# Designing a nanobody against chorismate mutase

The target is chorismate mutase from Tissierellia.

Target sequence: MIAIRGAITIENDTKEEVFKASKELIQEIVKRNSIDEKNIISIITTCTKDIRSAYPGPGIRDANIDVPILSMQEMDVEGALNLCIRFILHVDKDIVPKHVYLKKAVGLRPDYKEDN

Starting nanobody, numbered sequentially rather than by antibody convention: QVQLQESGGGTVQPGGSLKLSCSAAPEIIRIVGIMGWFRQAPGQEREFVAGIVWKDGSTYYADSVKGRFTISRDNAMNAVYLQMNSVKAEDTAVYYCAARLKDVDGYGEVAYAYWGQGTQVTVSS

Here is the predicted structure of the unmutated complex.
């Protein structure tokens, strides 16, 4: 069993952007790691304090991912990245995880090279 | 215990060169993702100068120092260097060595958990 991390940013706090970004992020995670829904045990999502319009869950469901989802608020750290949605997936598969950082969320991991 | 220690600060004439060093304790090296240099001029907020990814040696720079400053490392000595060339008056500041953890998400200055005490660089004619 492994953990896969992902993150994406949005431009404006709206339901439409939250759902679209959440769908894009989960789709990239499953594609880059070659996993299916059946391998996913659970998803934990966080949003920064400035995201208040919606939960990420509906965007994940729109990608046909029907697994347990827990949604939390990210820590409010001064100077940190704004308008950010993050996932951690627990996956029942024995692979080297490919973490996915999209849009401005690439700035969370300047040390990480996705195409290893 | 001293985790990060800067040295090499001093006075330099405009257009001159200076090399700063940062010695890192072994416990920092074991956990480091990026070593960086920051600086703070009087009355200004602290700003990023340069960083080096410890694992693969890739470097990146603030626009204000690109082409003039070079960050490098010595893995055997657990050291990071900042070679400052073509220095300008606006480079006058206290320079800090800083480290952030490997394999942990973070953003900007707040991602750097470990800091040296700083070393003064003064550019004066």

Every structure here, and every gain, loss or tie in binding, is computed rather than measured.

## Round 1

The starting nanobody is our first incumbent, and it receives three swaps: Gly33 to Pro and Ile34 to Val in CDR1, and Asp56 to Asn in CDR2. Ile34 rests against the target's Pro110 and Asp111, while Gly33 and Asp56 only graze its Asp111 and Lys113, respectively.

The variant is expected to be a much weaker binder. No reliable pose emerges. Proline may strain the loop and valine may shrink the packing surface, but their effects cannot be separated.

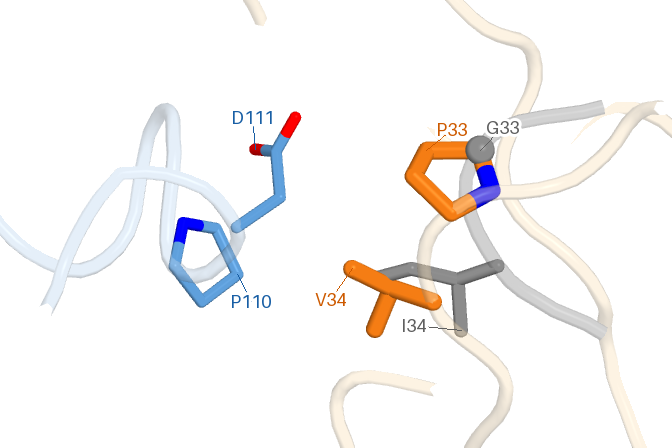
Ile34 to Val and Gly33 to Pro near target Pro110 and Asp111, with old side chains gray, new ones orange and target residues blue. Throughout, dashed lines are the polar contacts of just the one model drawn; the description keeps to bonds found in a majority of the models.

## Round 2

Gly33 to Ser is paired with Arg100 to Lys in CDR3. The glycine lies at the edge of target Asp111, and the arginine hydrogen-bonds to the backbone of target Leu108.

We expect a far weaker binder, whose placement is uncertain. Lysine keeps the charge but may miss arginine's hydrogen-bonding geometry. Alternatively, position 33 may have little room for a side chain.

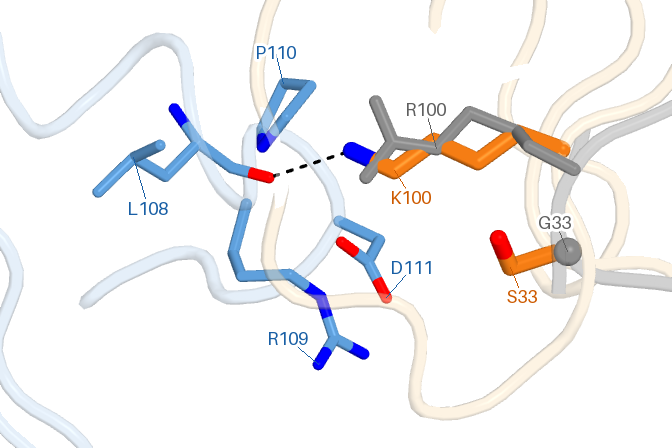
Arg100 to Lys and Gly33 to Ser beside the target stretch from Leu108 to Asp111.

## Round 3

Three swaps fall in CDR3: Arg100 to Glu, Asp105 to Glu and Gly106 to Lys. Arg100 and the backbone of Gly106 both hydrogen-bond to the target's Leu108 backbone. Asp105 forms salt bridges with target Arg5, Arg86 and Arg109, hydrogen-bonds to target Tyr101, and packs among these residues and Leu108.

A much weaker binder is expected, with no dependable model of the complex. Reversing the charge at 100 and bringing lysine near an arginine-rich patch are both plausible costs.

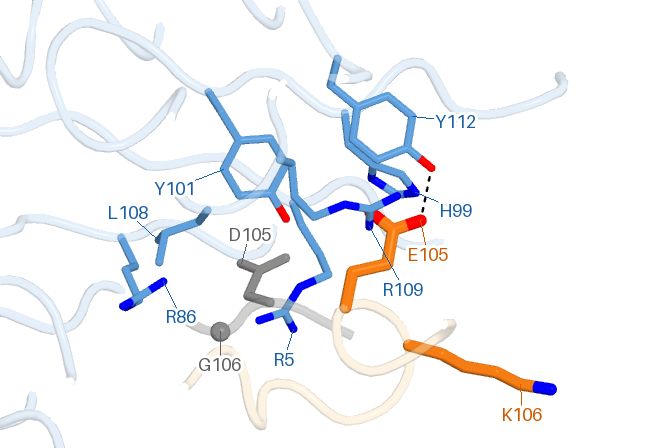
Asp105 to Glu and Gly106 to Lys, with target Arg5, Arg86, Tyr101, Leu108 and Arg109.

## Round 4

Next come Arg100 to Ile, Val104 to Glu and Val110 to Phe, all in CDR3. Arg100 bonds to the target's Leu108 backbone, Val104 brushes its Arg5, Leu108 and Arg109, and Val110 leans on its Val77.

This design is expected to be a far weaker binder and cannot be placed with confidence. Isoleucine cannot supply arginine's hydrogen bond, though the added charge or the bulky ring could also be responsible.

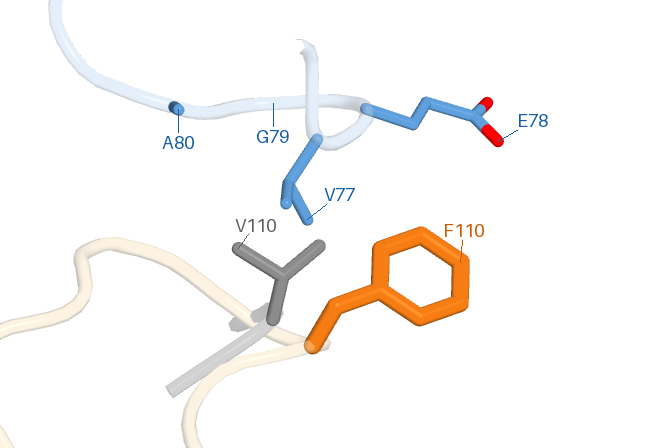
Val110 to Phe beside the target loop from Val77 to Ala80.

## Round 5

Asp56 to Gln accompanies Asp105 to Gln and Gly106 to Phe. Asp56 is marginally in contact with target Lys113, Asp105 pairs with the target's arginine cluster, and Gly106 bonds backbone to backbone with target Leu108.

The expectation is a much weaker binder, without a trustworthy pose. Glutamine can hydrogen-bond but cannot form salt bridges, so losing the charge at 105 is a reasonable suspect among the three swaps.

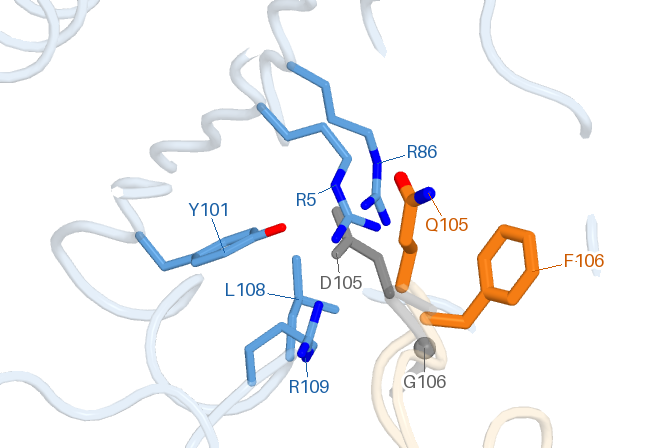
Asp105 to Gln and Gly106 to Phe, with target Arg5, Arg86, Tyr101, Leu108 and Arg109.

## Round 6

The swaps are Gly33 to Leu, Asp103 to Ser and Tyr107 to Asp. Gly33 skims target Asp111. In CDR3, Asp103 makes a backbone hydrogen bond to target Arg5 and a salt bridge with Arg109, though it sits near the like-charged Asp111. Tyr107 lies against target Ala80, Leu81 and Gly107.

Together they are expected to give a far weaker binder. Its pose is unresolved, but a lost ion pair and a charged group on a nonpolar patch could each contribute.

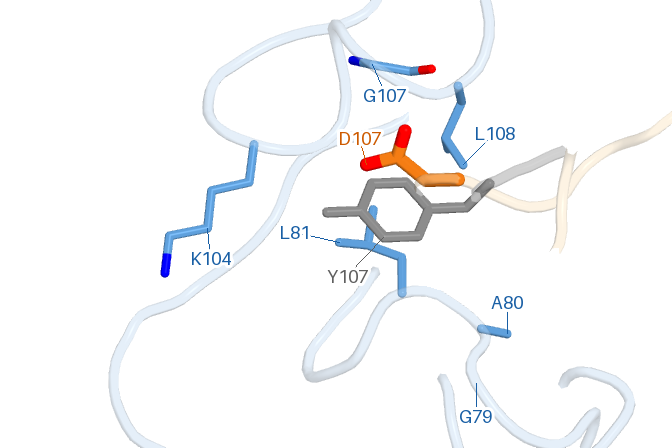
Tyr107 to Asp, with target Ala80, Leu81, Gly107 and Leu108.

## Round 7

Asp103 to Gly is combined with Asp105 to Glu. Both aspartates pair with target Arg109, and Asp105 also reaches target Arg5, Arg86 and Tyr101.

The pair is expected to make a much weaker binder, and no convincing complex is found. Glycine removes a charge and may loosen the loop, while glutamate pushes the remaining carboxylate outward. Either might disturb the fit.

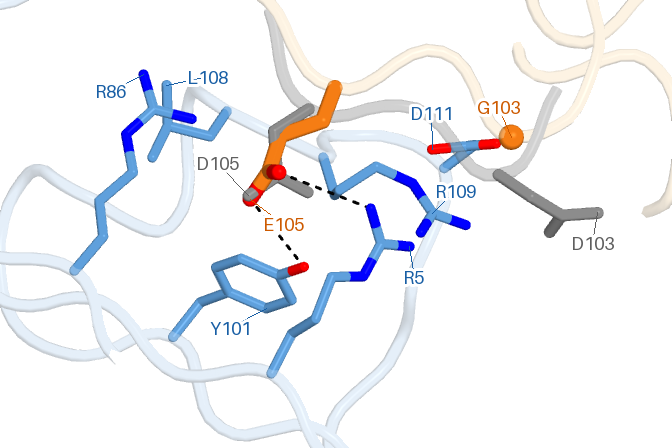
Asp105 to Glu and Asp103 to Gly, with target Arg5, Arg86, Tyr101 and Arg109.

## Round 8

A single swap, Val110 to Asn, changes the CDR3 residue that packs against target Val77.

The variant is expected to be a stronger binder and becomes the incumbent. Asn110 hydrogen-bonds to the backbone of target Glu78, while binder Asp105 loses its packing against target Leu108. The exposed backbone of this target loop probably offers more to a polar side chain than to valine.

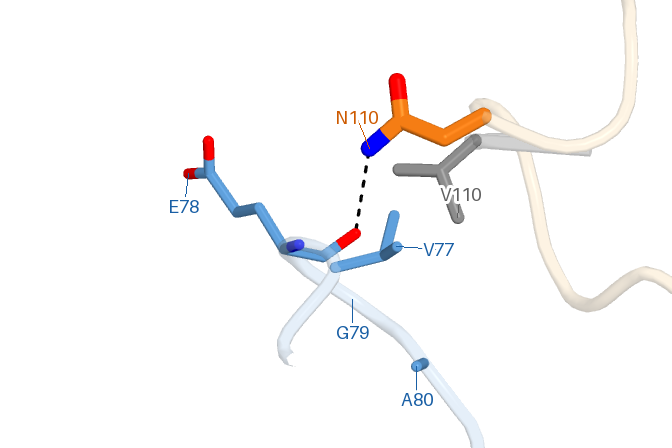
Val110 to Asn beside target Val77, Glu78, Gly79 and Ala80.

## Round 9

With Asn110 in place, we consider Asp105 to Asn and Tyr107 to Arg. The aspartate sits among the target's arginines, and the tyrosine covers its Ala80, Leu81 and Gly107.

A far weaker binder is expected, with no settled pose. Both swaps make CDR3 more positive opposite an already positive surface, which probably works against it, as may the loss of the aromatic ring.

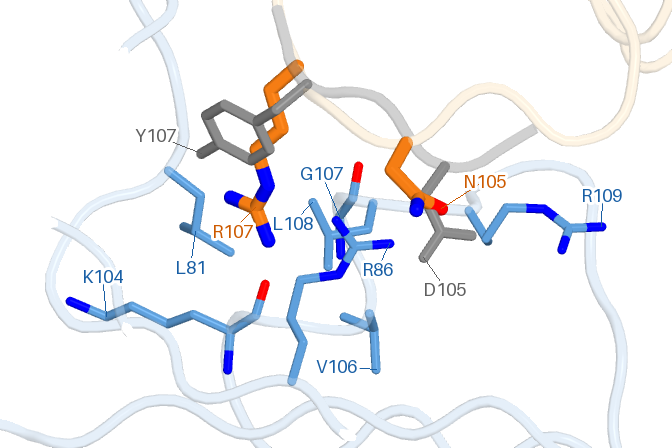
Asp105 to Asn and Tyr107 to Arg, overlaid on the earlier design's pose near target Leu81, Arg86, Leu108 and Arg109.

## Round 10

This round brings Ser58 to Asp in CDR2, with Gly106 to Glu and Asn110 to Lys. Ser58 lightly contacts target Lys113, while Gly106 and Asn110 hydrogen-bond to the backbones of target Leu108 and Glu78, respectively.

We expect a stronger binder, so all three swaps enter the incumbent. Asp58 forms a salt bridge with target Lys113. Lys110 forms one with target Glu78 and packs along Val77 and Glu78. Glu106 loses the backbone bond and makes only glancing contacts.

Nearby, binder Asp103 gains a salt bridge to target Arg5 and escapes Asp111. Binder Asp105 now packs on Arg5 and trades its salt bridge and packing with Arg86 for a backbone hydrogen bond. Better charge matching may explain the gain, but no single swap can claim it.

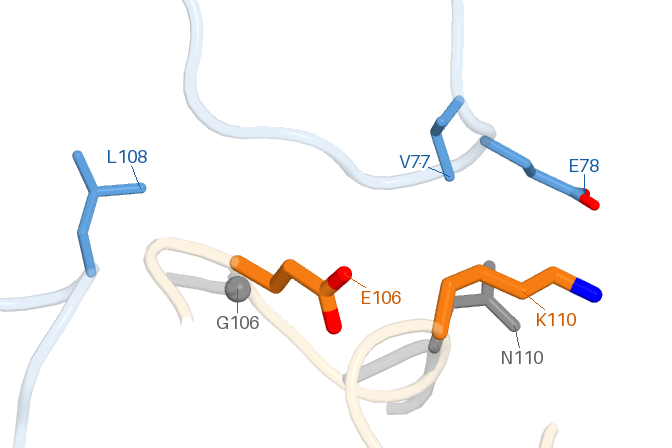
Asn110 to Lys and Gly106 to Glu, with target Val77, Glu78 and Leu108.

## Round 11

The swaps are Val53 to Lys and Asp58 to Tyr in CDR2, plus Val104 to Asp. Val53 packs against target Asp111, Asp58 pairs with target Lys113, and Val104 sits at the fringe of target Arg5, Leu108 and Arg109.

The result is expected to be a much weaker binder, and its position is unclear. The new charges look complementary to their target neighbours, so size or loop shape may be the obstacle.

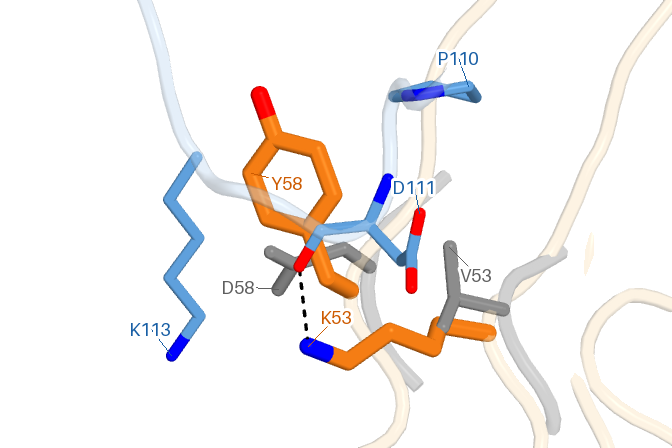
Val53 to Lys and Asp58 to Tyr, with target Pro110, Asp111 and Lys113.

## Round 12

Asp58 to Asn, made alone, neutralizes the side chain that forms a salt bridge with target Lys113.

The variant is expected to be about as strong a binder as the incumbent, which stays. Asn58 retains only faint contact with the lysine. That salt bridge therefore seems to contribute little, perhaps because water competes for both charges.

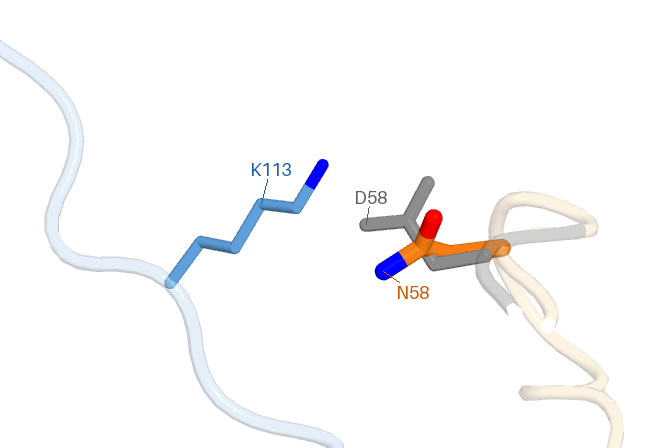
Asp58 to Asn beside target Lys113.

## Round 13

Two CDR2 swaps come together, Asp58 to Thr and Tyr60 to Leu. The aspartate pairs with target Lys113, and the tyrosine rests on target Pro110.

This variant is expected to be a stronger binder and takes over as incumbent. Both new side chains hardly reach their target neighbours. However, binder Arg100 now packs on target Pro110, and binder Glu106 recovers the backbone hydrogen bond to target Leu108. The benefit may be indirect, with the altered CDR2 letting CDR3 seat better.

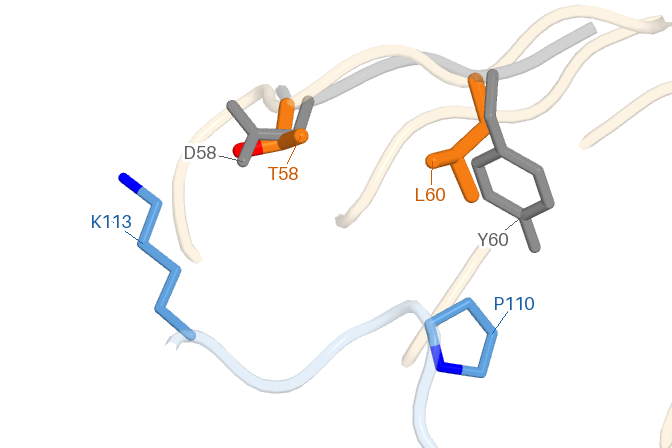
Asp58 to Thr and Tyr60 to Leu, with target Pro110 and Lys113.

## Round 14

Now Asp103 to Asn joins Asp105 to Ala. In the incumbent, both aspartates form salt bridges with target Arg5 and Arg109, and Asp105 also hydrogen-bonds to target Tyr101 and Arg86.

We expect a far weaker binder, for which no credible pose appears. Removing both carboxylates probably leaves the target's arginines without their main partners.

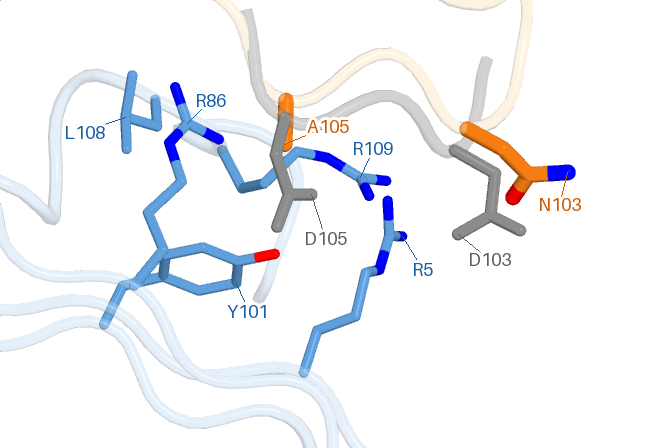
Asp105 to Ala and Asp103 to Asn, with target Arg5, Arg86, Tyr101 and Arg109.

## Round 15

Asp105 to Lys is the only swap, at the residue nestled among target Arg5, Arg86, Tyr101 and Arg109.

A much weaker binder is expected, and the complex cannot be modelled reliably. Here the loss belongs to one position. Lysine probably both forfeits the salt bridges and is repelled by the arginines.

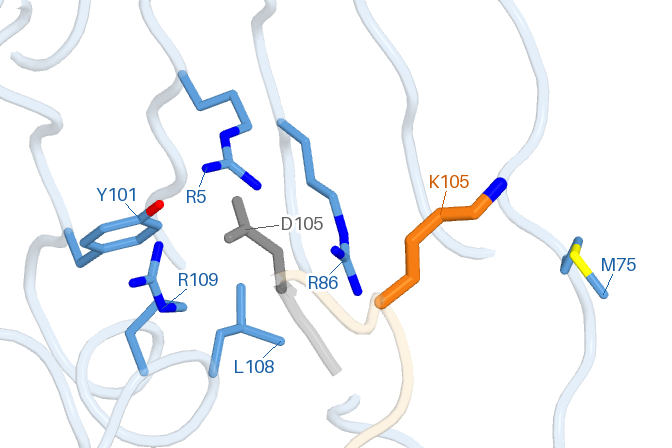
Asp105 to Lys, overlaid on the earlier design's pose among target Arg5, Arg86, Tyr101 and Arg109.

## Round 16

Asp103 to Glu lengthens a side chain while keeping its charge. The aspartate forms salt bridges with target Arg5 and Arg109, and a backbone hydrogen bond to Arg5.

The variant is expected to be a weaker binder. Glu103 keeps the Arg109 salt bridge but loses its bonds to Arg5. The shorter aspartate seems better suited to engaging both arginines.

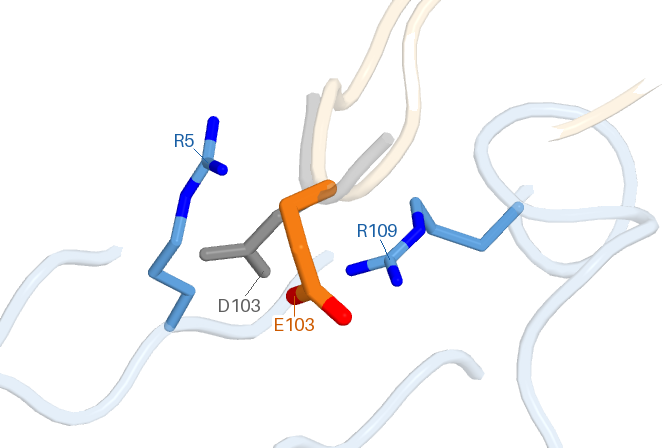
Asp103 to Glu, with target Arg5 and Arg109.

## Round 17

Lys102 to Asp, Val104 to Phe and Asp105 to Glu all lie in CDR3. Lys102 grazes target Asp111, and Val104 now makes a backbone hydrogen bond to target Arg109. Asp105 pairs with target Arg5 and Arg109 and bonds to Tyr101 and Arg86.

The expectation is a weaker binder, so the incumbent stands. Asp102 puts a like charge near target Asp111, while Phe104 keeps the backbone bond. Glu105 retains its hydrogen bonds and the Arg5 pairing, but its other salt bridge shifts from Arg109 to Arg86. Binder Glu106 also pairs with Arg86, while approaching the like-charged target Glu74. Glutamate can thus be accommodated at 105 in this model, and the loss may reflect repulsion, the shifted pairing or both.

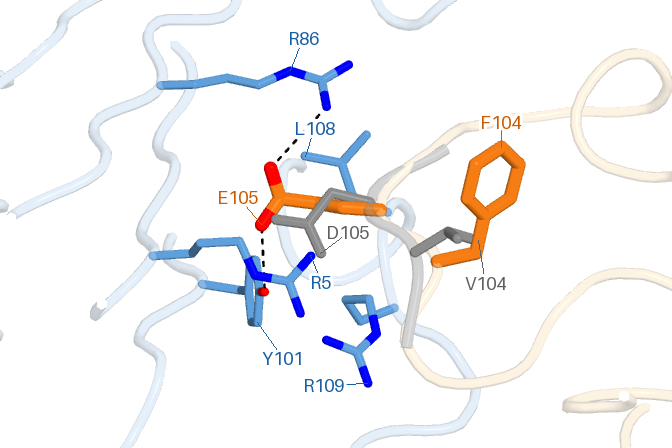
Asp105 to Glu and Val104 to Phe, with target Arg5, Arg86, Tyr101, Leu108 and Arg109.

## What this target wants

The best design comes from round 13 and carries Ser58 to Thr, Tyr60 to Leu, Gly106 to Glu and Val110 to Lys. It is expected to be a much stronger binder than the start, with moderate confidence in the modelled interface.

Its sequence: QVQLQESGGGTVQPGGSLKLSCSAAPEIIRIVGIMGWFRQAPGQEREFVAGIVWKDGTTLYADSVKGRFTISRDNAMNAVYLQMNSVKAEDTAVYYCAARLKDVDEYGEKAYAYWGQGTQVTVSS

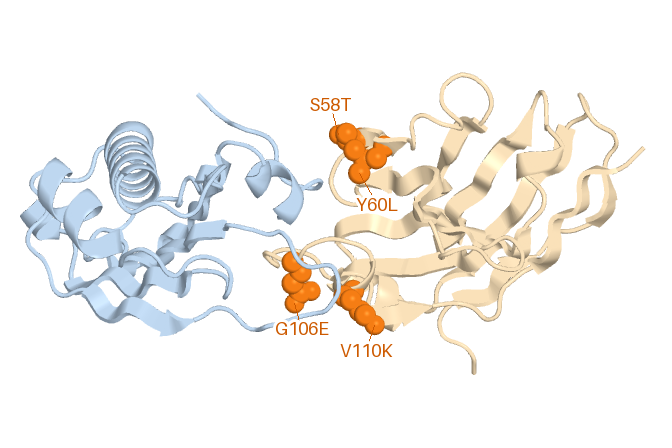
The whole final complex, with the target pale blue, the binder pale orange and side chains that differ from the start as orange spheres.

The predictions favor a CDR3 with aspartates at 103 and 105 facing target Arg5 and Arg109, with Asp105 also bonding to target Tyr101 and Arg86. Binder Arg100 and the backbone at 106 hold the target's Leu108 backbone, and binder Tyr107 covers its Ala80, Leu81, Gly107 and Leu108. At binder position 110, beside target Val77 and Glu78, the predictions favor a polar side chain such as asparagine or lysine.

Outside CDR3, binder Ile34 and Val53 provide nonpolar packing at target Pro110 and Asp111, and binder Asp56 pairs with target Lys113 in the final model. Position 58 needs no charge, and leucine serves at 60 alongside Thr58.

The clearest things to avoid, by these predictions, are lysine at 105 and glutamate at 103. Neutralizing those aspartates, placing an acid at 102, or replacing Gly33, Arg100 or Tyr107 also looks unfavorable, although these swaps appear only in combination with others.